Side-chain swaps in a minibinder for a PucR helix-turn-helix domain

The starting design was a 65-residue minibinder that rested two helices against a PucR C-terminal helix-turn-helix domain-containing protein from Actinomycetes. All structures and binding outcomes described here were computed, not measured.

Target: MRLTSRCPHGATSFEDLGVIRVLDTGDGGAKLRRFVRDWLGPLLDYDTHNRSHLVRTLSHHLDCGGNYDHTAAALVIHRSTLRYRLQRIREISGLDLAEAGNRLNLHVATRAWRILDGPQGRT

Starting design: QSPEERAEDRFLIYLMTDALIQEIRREGKGSVERIEEGFSDVMKFLSPETRRRFREFIREIARRA

Here is the predicted structure of the unmutated complex.
Amino acid sequence: MRLTSRCPHGATSFEDLGVIRVLDTGDGGAKLRRFVRDWLGPLLDYDTHNRSHLVRTLSHHLDCGGNYDHTAAALVIHRSTLRYRLQRIREISGLDLAEAGNRLNLHVATRAWRILDGPQGRT
Amino acid sequence: QSPEERAEDRFLIYLMTDALIQEIRREGKGSVERIEEGFSDVMKFLSPETRRRFREFIREIARRA
């Protein structure tokens, strides 16, 4: 079952699989959490300190294949706001989003983050 | 490898496959070698057996391109 329909290739139905049960055991997902911290740590720390949503913005941007109009629509923001946030993401992470390797790893990391610590919460 | 680690590997493979498909749609199939290199960091989190199988999967996709 897909939990999002904002972009053609959204969230997976892993909530229907045993992975969610493993991740909910408290100590589960240690490998995934390390990977997420490796790639998103600076952005997550910034969002926490500033009460901002850069990681969420990045997640939608990658889900939308880098399409500004689709991303802005999915987030319900203006394209100028999206452009500003993407510039902040590059500055804070130090990563070039034009590089496919960075996009691939960030995409995996943001999807893992949504399951572990995303806006729907685990508490 | 514990059941938890196997579940994490399967979850990572699912996410990697999803990202691979999106990148192919974005860049075309001609970039599959760059895609394999891009996964080198996340592959370190997979068991050796899972890494080998996913690498074979990527190469099969490249052959069909």
């Amino acid at each position: 079952m897909r939990l999002t329909s904002r972009c053609p290739h959204g969230a997976t139905s892993f909530e229907d699989l045993g992975v969610i049960r493993v991740l909910d055991t408290g100590d589960g997902g240690a490998k995934l959490r390390r990977f997420v911290r490796d790639w998103l740590g600076p952005l997550l720390d910034y969002d926490t300190h500033n009460r901002s949503h850069l990681v969420r913005t990045l997640s939608h941007h990658l889900d939308c294949g880098g399409n500004y109009d689709h991303t802005a629509a999915a987030l319900v923001i203006h394209r100028s706001t999206l452009r500003y946030r993407l510039q902040r993401i590059r500055e804070i992470s130090g990563l070039d989003l034009a590089e496919a390797g960075n996009r691939l790893n960030l995409h995996v990391a943001t999807r893992a983050w949504r399951i572990l610590d995303g806006p729907q919460g685990r508490t | 490898q514990s059941p938890e680690e196997r579940a994490e590997d399967r979850f990572l493979i699912y996410l990697m496959t999803d990202a691979l498909i999106q990148e192919i749609r974005r860049e075309g199939k001609g970039s599959v070698e760059r895609i394999e290199e891009g996964f080198s960091d996340v592959m370190k989190f997979l068991s050796p057996e899972t890494r080998r199988r996913f690498r074979e999967f990527i190469r099969e996709i490249a052959r069909r391109a």

The binder's first helix ran from E8 and D9, beside target K31, through the hydrophobic F11, L12 and L15, to E23 and R26 near target R103. Its second helix lay against target L104, N105, W39 and F35. Each mutant was made from, and compared with, the best design so far, and swaps always refer to binder positions.

1. F11P+D18F was predicted to impair binding. F11 had packed among target F14, V19, L32, A112 and I115, whereas proline made no lasting contact. F18 lay against target H107 and R111, giving up aspartate's salt bridge to R111 and hydrogen bond to H9. The binder also shifted. Either swap could have been responsible, and proline may also have distorted the first helix.

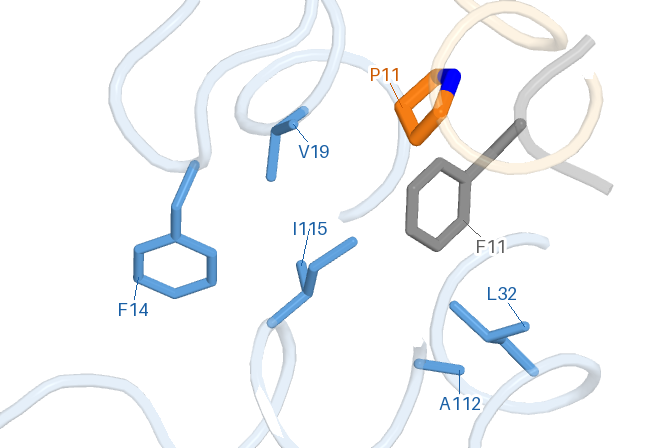
F11P with target F14, V19, L32, A112 and I115; close-ups show the old side chain in gray, the new in orange and target residues in blue. Here and below, any dashes link polar atoms that lie close in one sampled model; the text follows the consensus of the predictions, so the two can differ.

2. D9S was predicted to impair binding severely. D9 had formed a salt bridge with target K31, which a short, uncharged serine cannot reproduce. The mutant could not be placed reliably on the target, suggesting that this charge pair helped anchor the first helix.

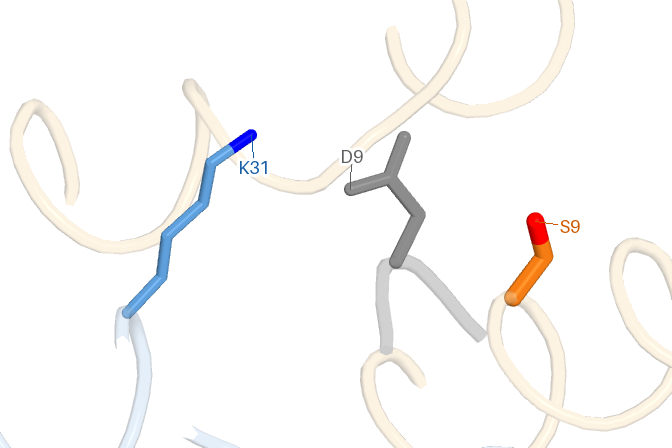
D9S beside target K31.

3. R26W left predicted binding about the same. Arginine had hydrogen-bonded to the backbone of target G65 while sitting near the like-charged R103. Tryptophan packed against G65, G66 and R103, perhaps offsetting the lost bond with added surface and less repulsion. R26 was retained.

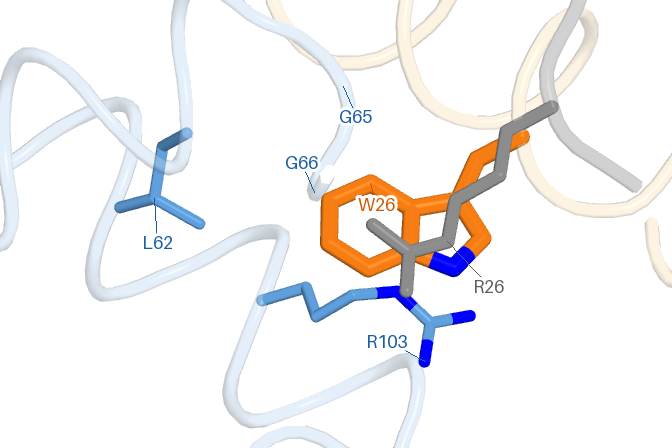
R26W with target L62, G65, G66 and R103.

4. For E8Y+R26E, the prediction was greatly impaired binding, with no dependable placement. E8 had hydrogen-bonded to the backbone of target G29, A30 and K31, an arrangement suited to a carboxylate and hard for a bulky ring to copy. Since position 26 had tolerated tryptophan, E8Y was the likelier cause, although R26E was not tested alone.

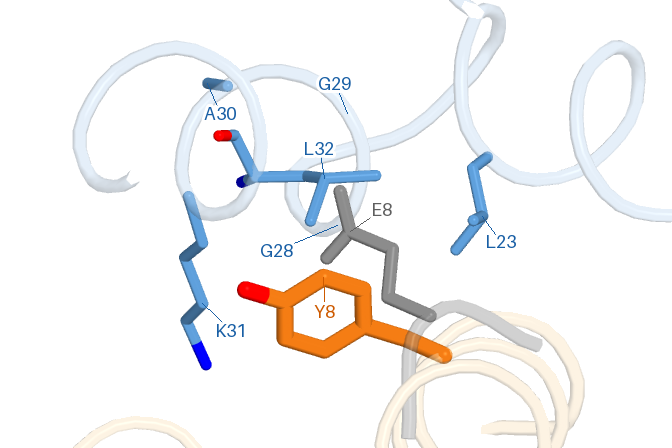
E8Y with target L23 and G28 to L32.

5. E8H+L20D was also predicted to impair binding heavily, leaving the binder's position uncertain. Histidine probably could not match glutamate's several backbone bonds, while aspartate put a charge where L20 had grazed the hydrophobic target L104. The two effects could not be separated.

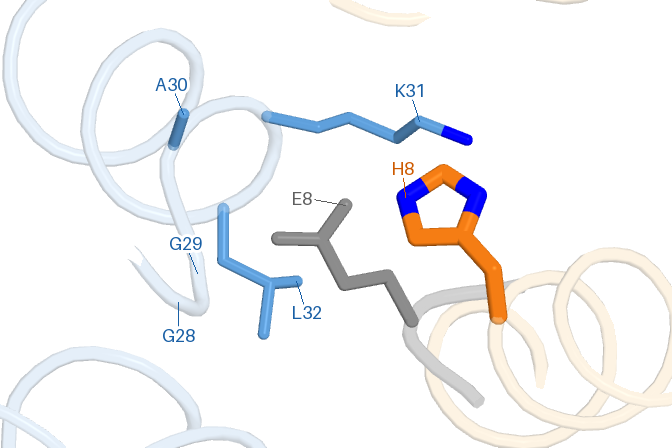
E8H, laid onto the earlier design's pose, with target G28 to L32.

6. E4F+F45S was predicted to impair binding sharply, and no trustworthy arrangement emerged. E4 had touched target V22, while F45, on the second helix, had packed against K31, R34 and F35. Losing that broad aromatic contact was a plausible cause, though E4F may have contributed.

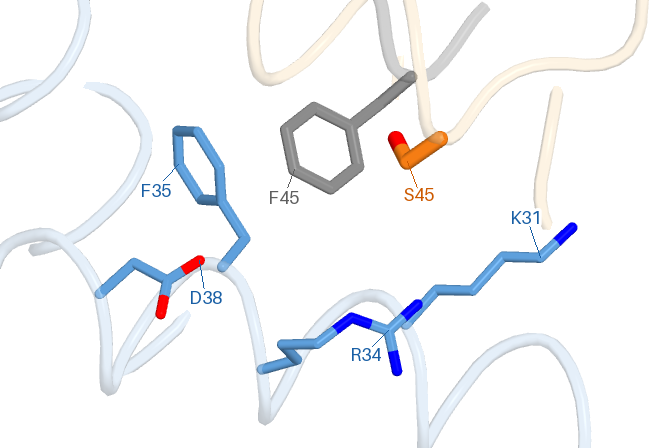
F45S with target K31, R34, F35 and D38.

7. R25K made little difference to predicted binding. Neither side chain had a consistent contact with the target, and the positive charge was preserved. The swap was not kept.

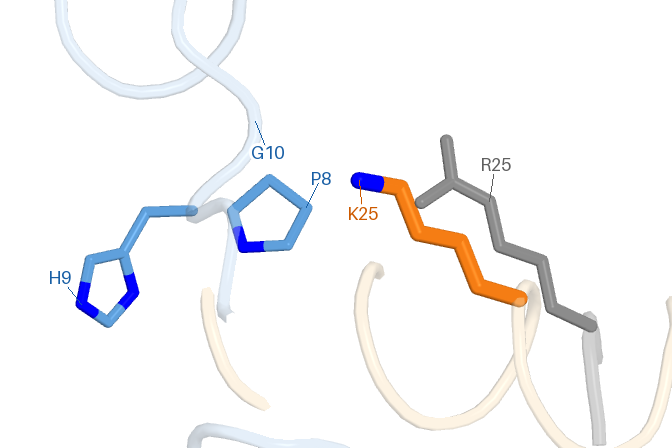
R25K near target P8, H9 and G10.

8. E8S+Q22N was predicted to impair binding, with the docking left in doubt. Both swaps shortened a side chain: serine presumably fell short of the target backbone at G29 to K31, and asparagine may have lost glutamine's contact with target H9.

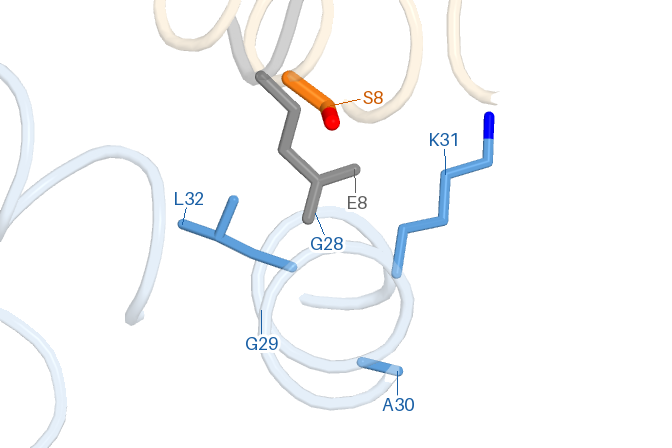
E8S with target G28 to L32.

9. D9W+Y14W was predicted to impair binding drastically and gave no reliable placement. It removed both the charge that paired with target K31 and the tyrosine that hydrogen-bonded to target T12 and packed on F14. Given D9S, the first loss might have sufficed.

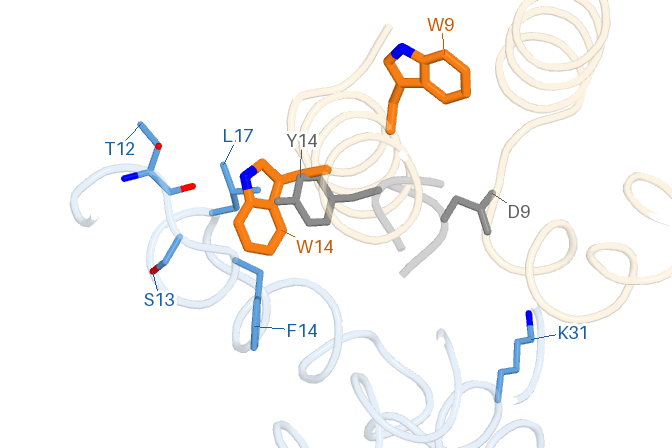
D9W+Y14W with target T12, S13, F14, L17 and K31.

10. D18E+F39M was predicted to improve binding and became the best design so far. E18 only brushed target R111, where aspartate had made a salt bridge, and the hydrogen bond to target H9 was gone. M39 packed on target L104, as phenylalanine had. Elsewhere, binder E8 and Q22 gained hydrogen bonds to the backbone of target L32 and L62, respectively. The benefit may have come from this resettling, and neither swap could be credited alone.

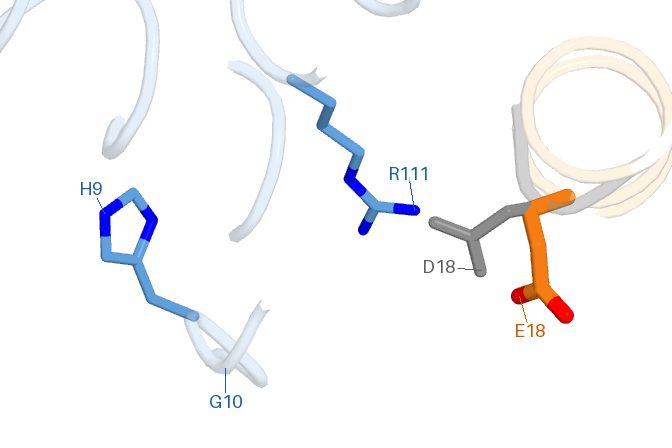
D18E with target H9, G10 and R111.

11. With I35H, predicted binding was essentially unchanged. Histidine, on the second helix, packed against target A100 and L104, which isoleucine had only skimmed. However, binder R26 lost its contacts with target G65 and R103, possibly cancelling the gain. I35 stayed.

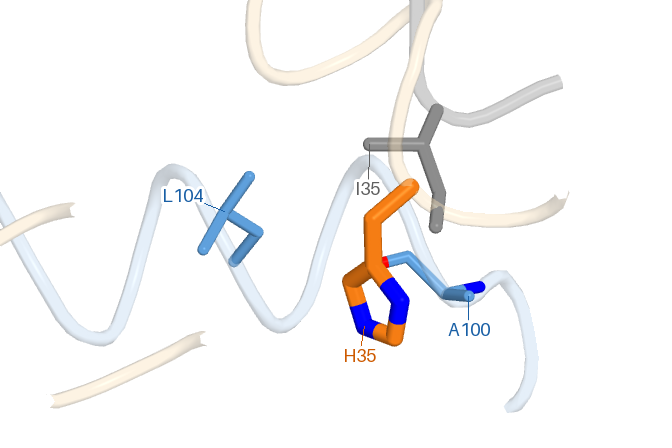
I35H with target A100 and L104.

12. F11L was predicted to improve binding and was carried forward. Phenylalanine had by then been packing on target V19, L32 and I115; leucine kept the latter two and touched F14 in place of V19. A smaller, more flexible hydrophobic side chain may have fitted this pocket better while, unlike proline, still reaching into it and favoring a helix.

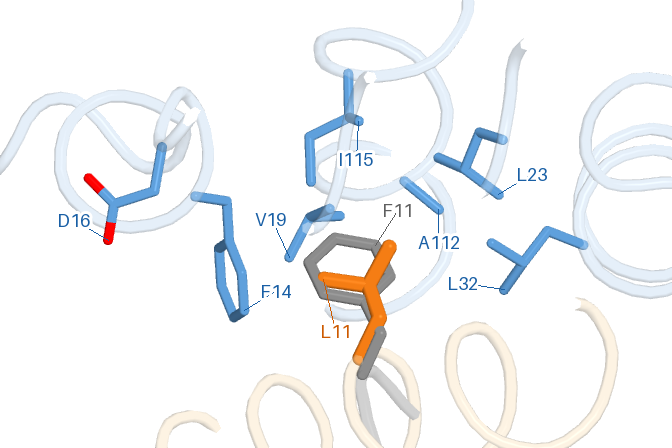
F11L with target F14, D16, V19, L23, L32, A112 and I115.

13. Y14R had no clear effect on predicted binding. Tyrosine's packing on target F14 gave way to a hydrogen bond with S13 and a salt bridge with D16, while binder L11 lost touch with target F14. Polar contacts apparently made up for hydrophobic ones, and Y14 was retained.

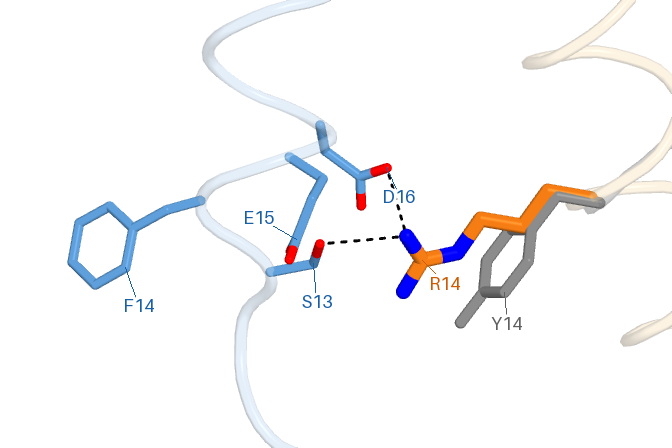
Y14R with target S13, F14, E15 and D16.

14. Binding was predicted to be badly impaired by Q22N+E23N, which could not be docked with confidence. Q22 had hydrogen-bonded to the backbone of target L62, and E23 had formed a salt bridge with R103. Asparagine offered less reach at both positions and no charge, although each swap's share remained unknown.

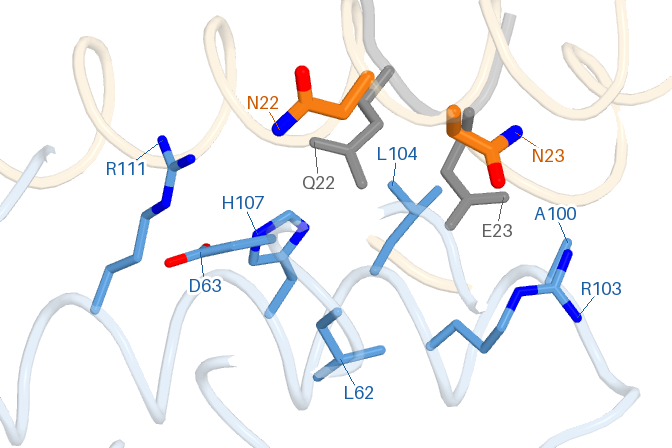
Q22N+E23N with target L62, D63, A100, R103, L104, H107 and R111.

15. L20R was predicted to impair binding severely, with no convincing placement. Leucine's light contact with target L104 hardly explained so large a loss. A long cation may have been unwelcome beside L104 and R103, or may have disturbed the binder's own packing.

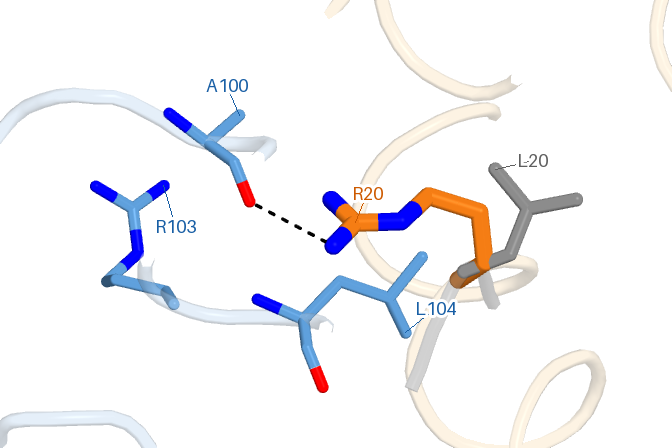
L20R with target A100, R103 and L104.

16. G38K was predicted to improve binding and was adopted. Lysine preserved glycine's main-chain hydrogen bond to target N105 and added packing against G101, while binder D41 gained a hydrogen bond to target W39. No salt bridge appeared at K38, so the benefit may have reflected added contact and a steadier second helix, since lysine favors helices more than glycine does.

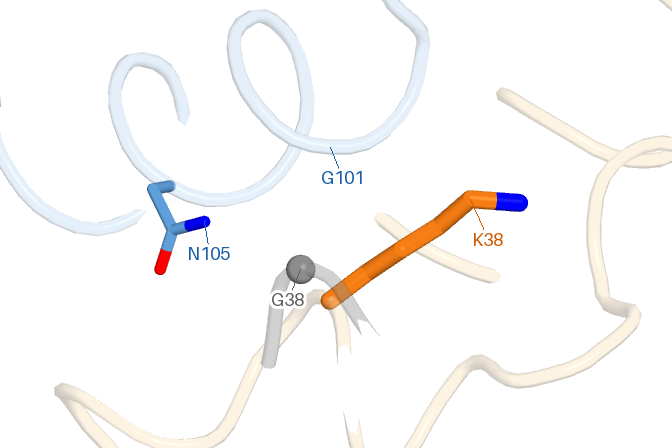
G38K with target G101 and N105.

17. V42D was predicted to impair binding greatly. Valine had packed on target F35, whereas aspartate hydrogen-bonded to target N105. The binder shifted, and K38 lost its own bond to N105. The new polar contact seemed a poor substitute for hydrophobic packing against the aromatic ring.

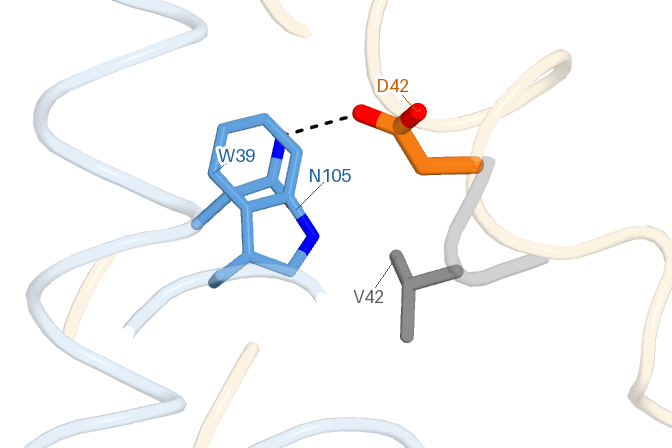
V42D, with the old binder laid onto the new pose, beside target W39 and N105.

18. L20V+I21V left predicted binding much as it was and was not kept. L20 had been packing on target L104, which V20 only grazed, and V21 lost isoleucine's faint contact with target T4. Unlike the charged replacements at position 20, valine preserved hydrophobic character, which may explain the tolerance.

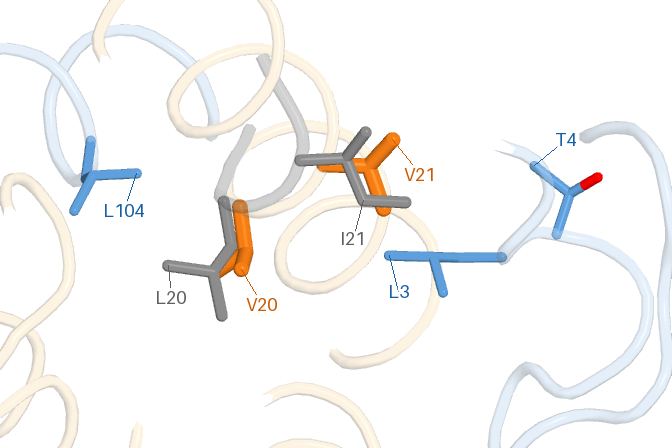
L20V+I21V with target L3, T4 and L104.

The best design overall carried F11L+D18E+G38K+F39M and was predicted to bind far better than the start. In its confidently modelled interface, E18 formed a salt bridge with target R111, and L11 touched V19 as well as F14, L32 and I115.

Final design: QSPEERAEDRLLIYLMTEALIQEIRREGKGSVERIEEKMSDVMKFLSPETRRRFREFIREIARRA

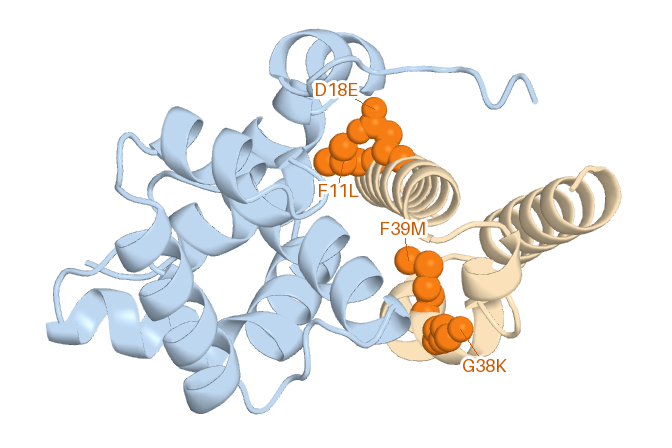
The final complex, with the target in pale blue, the binder in pale orange and the side chains that differ from the start as orange spheres.

Against this target, the predictions favored a hydrophobic center flanked by acidic anchors. D9, paired with target K31, was the best-supported anchor. E8 against the target backbone at G29 to L32, Q22 against L62 and E23 beside R103 also appeared worth keeping, though they were changed only in double mutants. In the center, leucine was preferred to phenylalanine at binder position 11, alongside the untested L12 and L15, and a modest hydrophobic side chain suited position 20.

On the second helix, the predictions favored lysine over glycine at 38, valine at 42 against target F35 and, less certainly, phenylalanine at 45. M39 was favored jointly with E18 on the first helix. Binder positions 14, 25, 26 and 35 each tolerated a replacement without clear gain. The changes to avoid were removing the acid at 9, placing a charge at 20 or 42 and, on weaker evidence, replacing E8, shortening Q22 and E23 or putting proline at 11.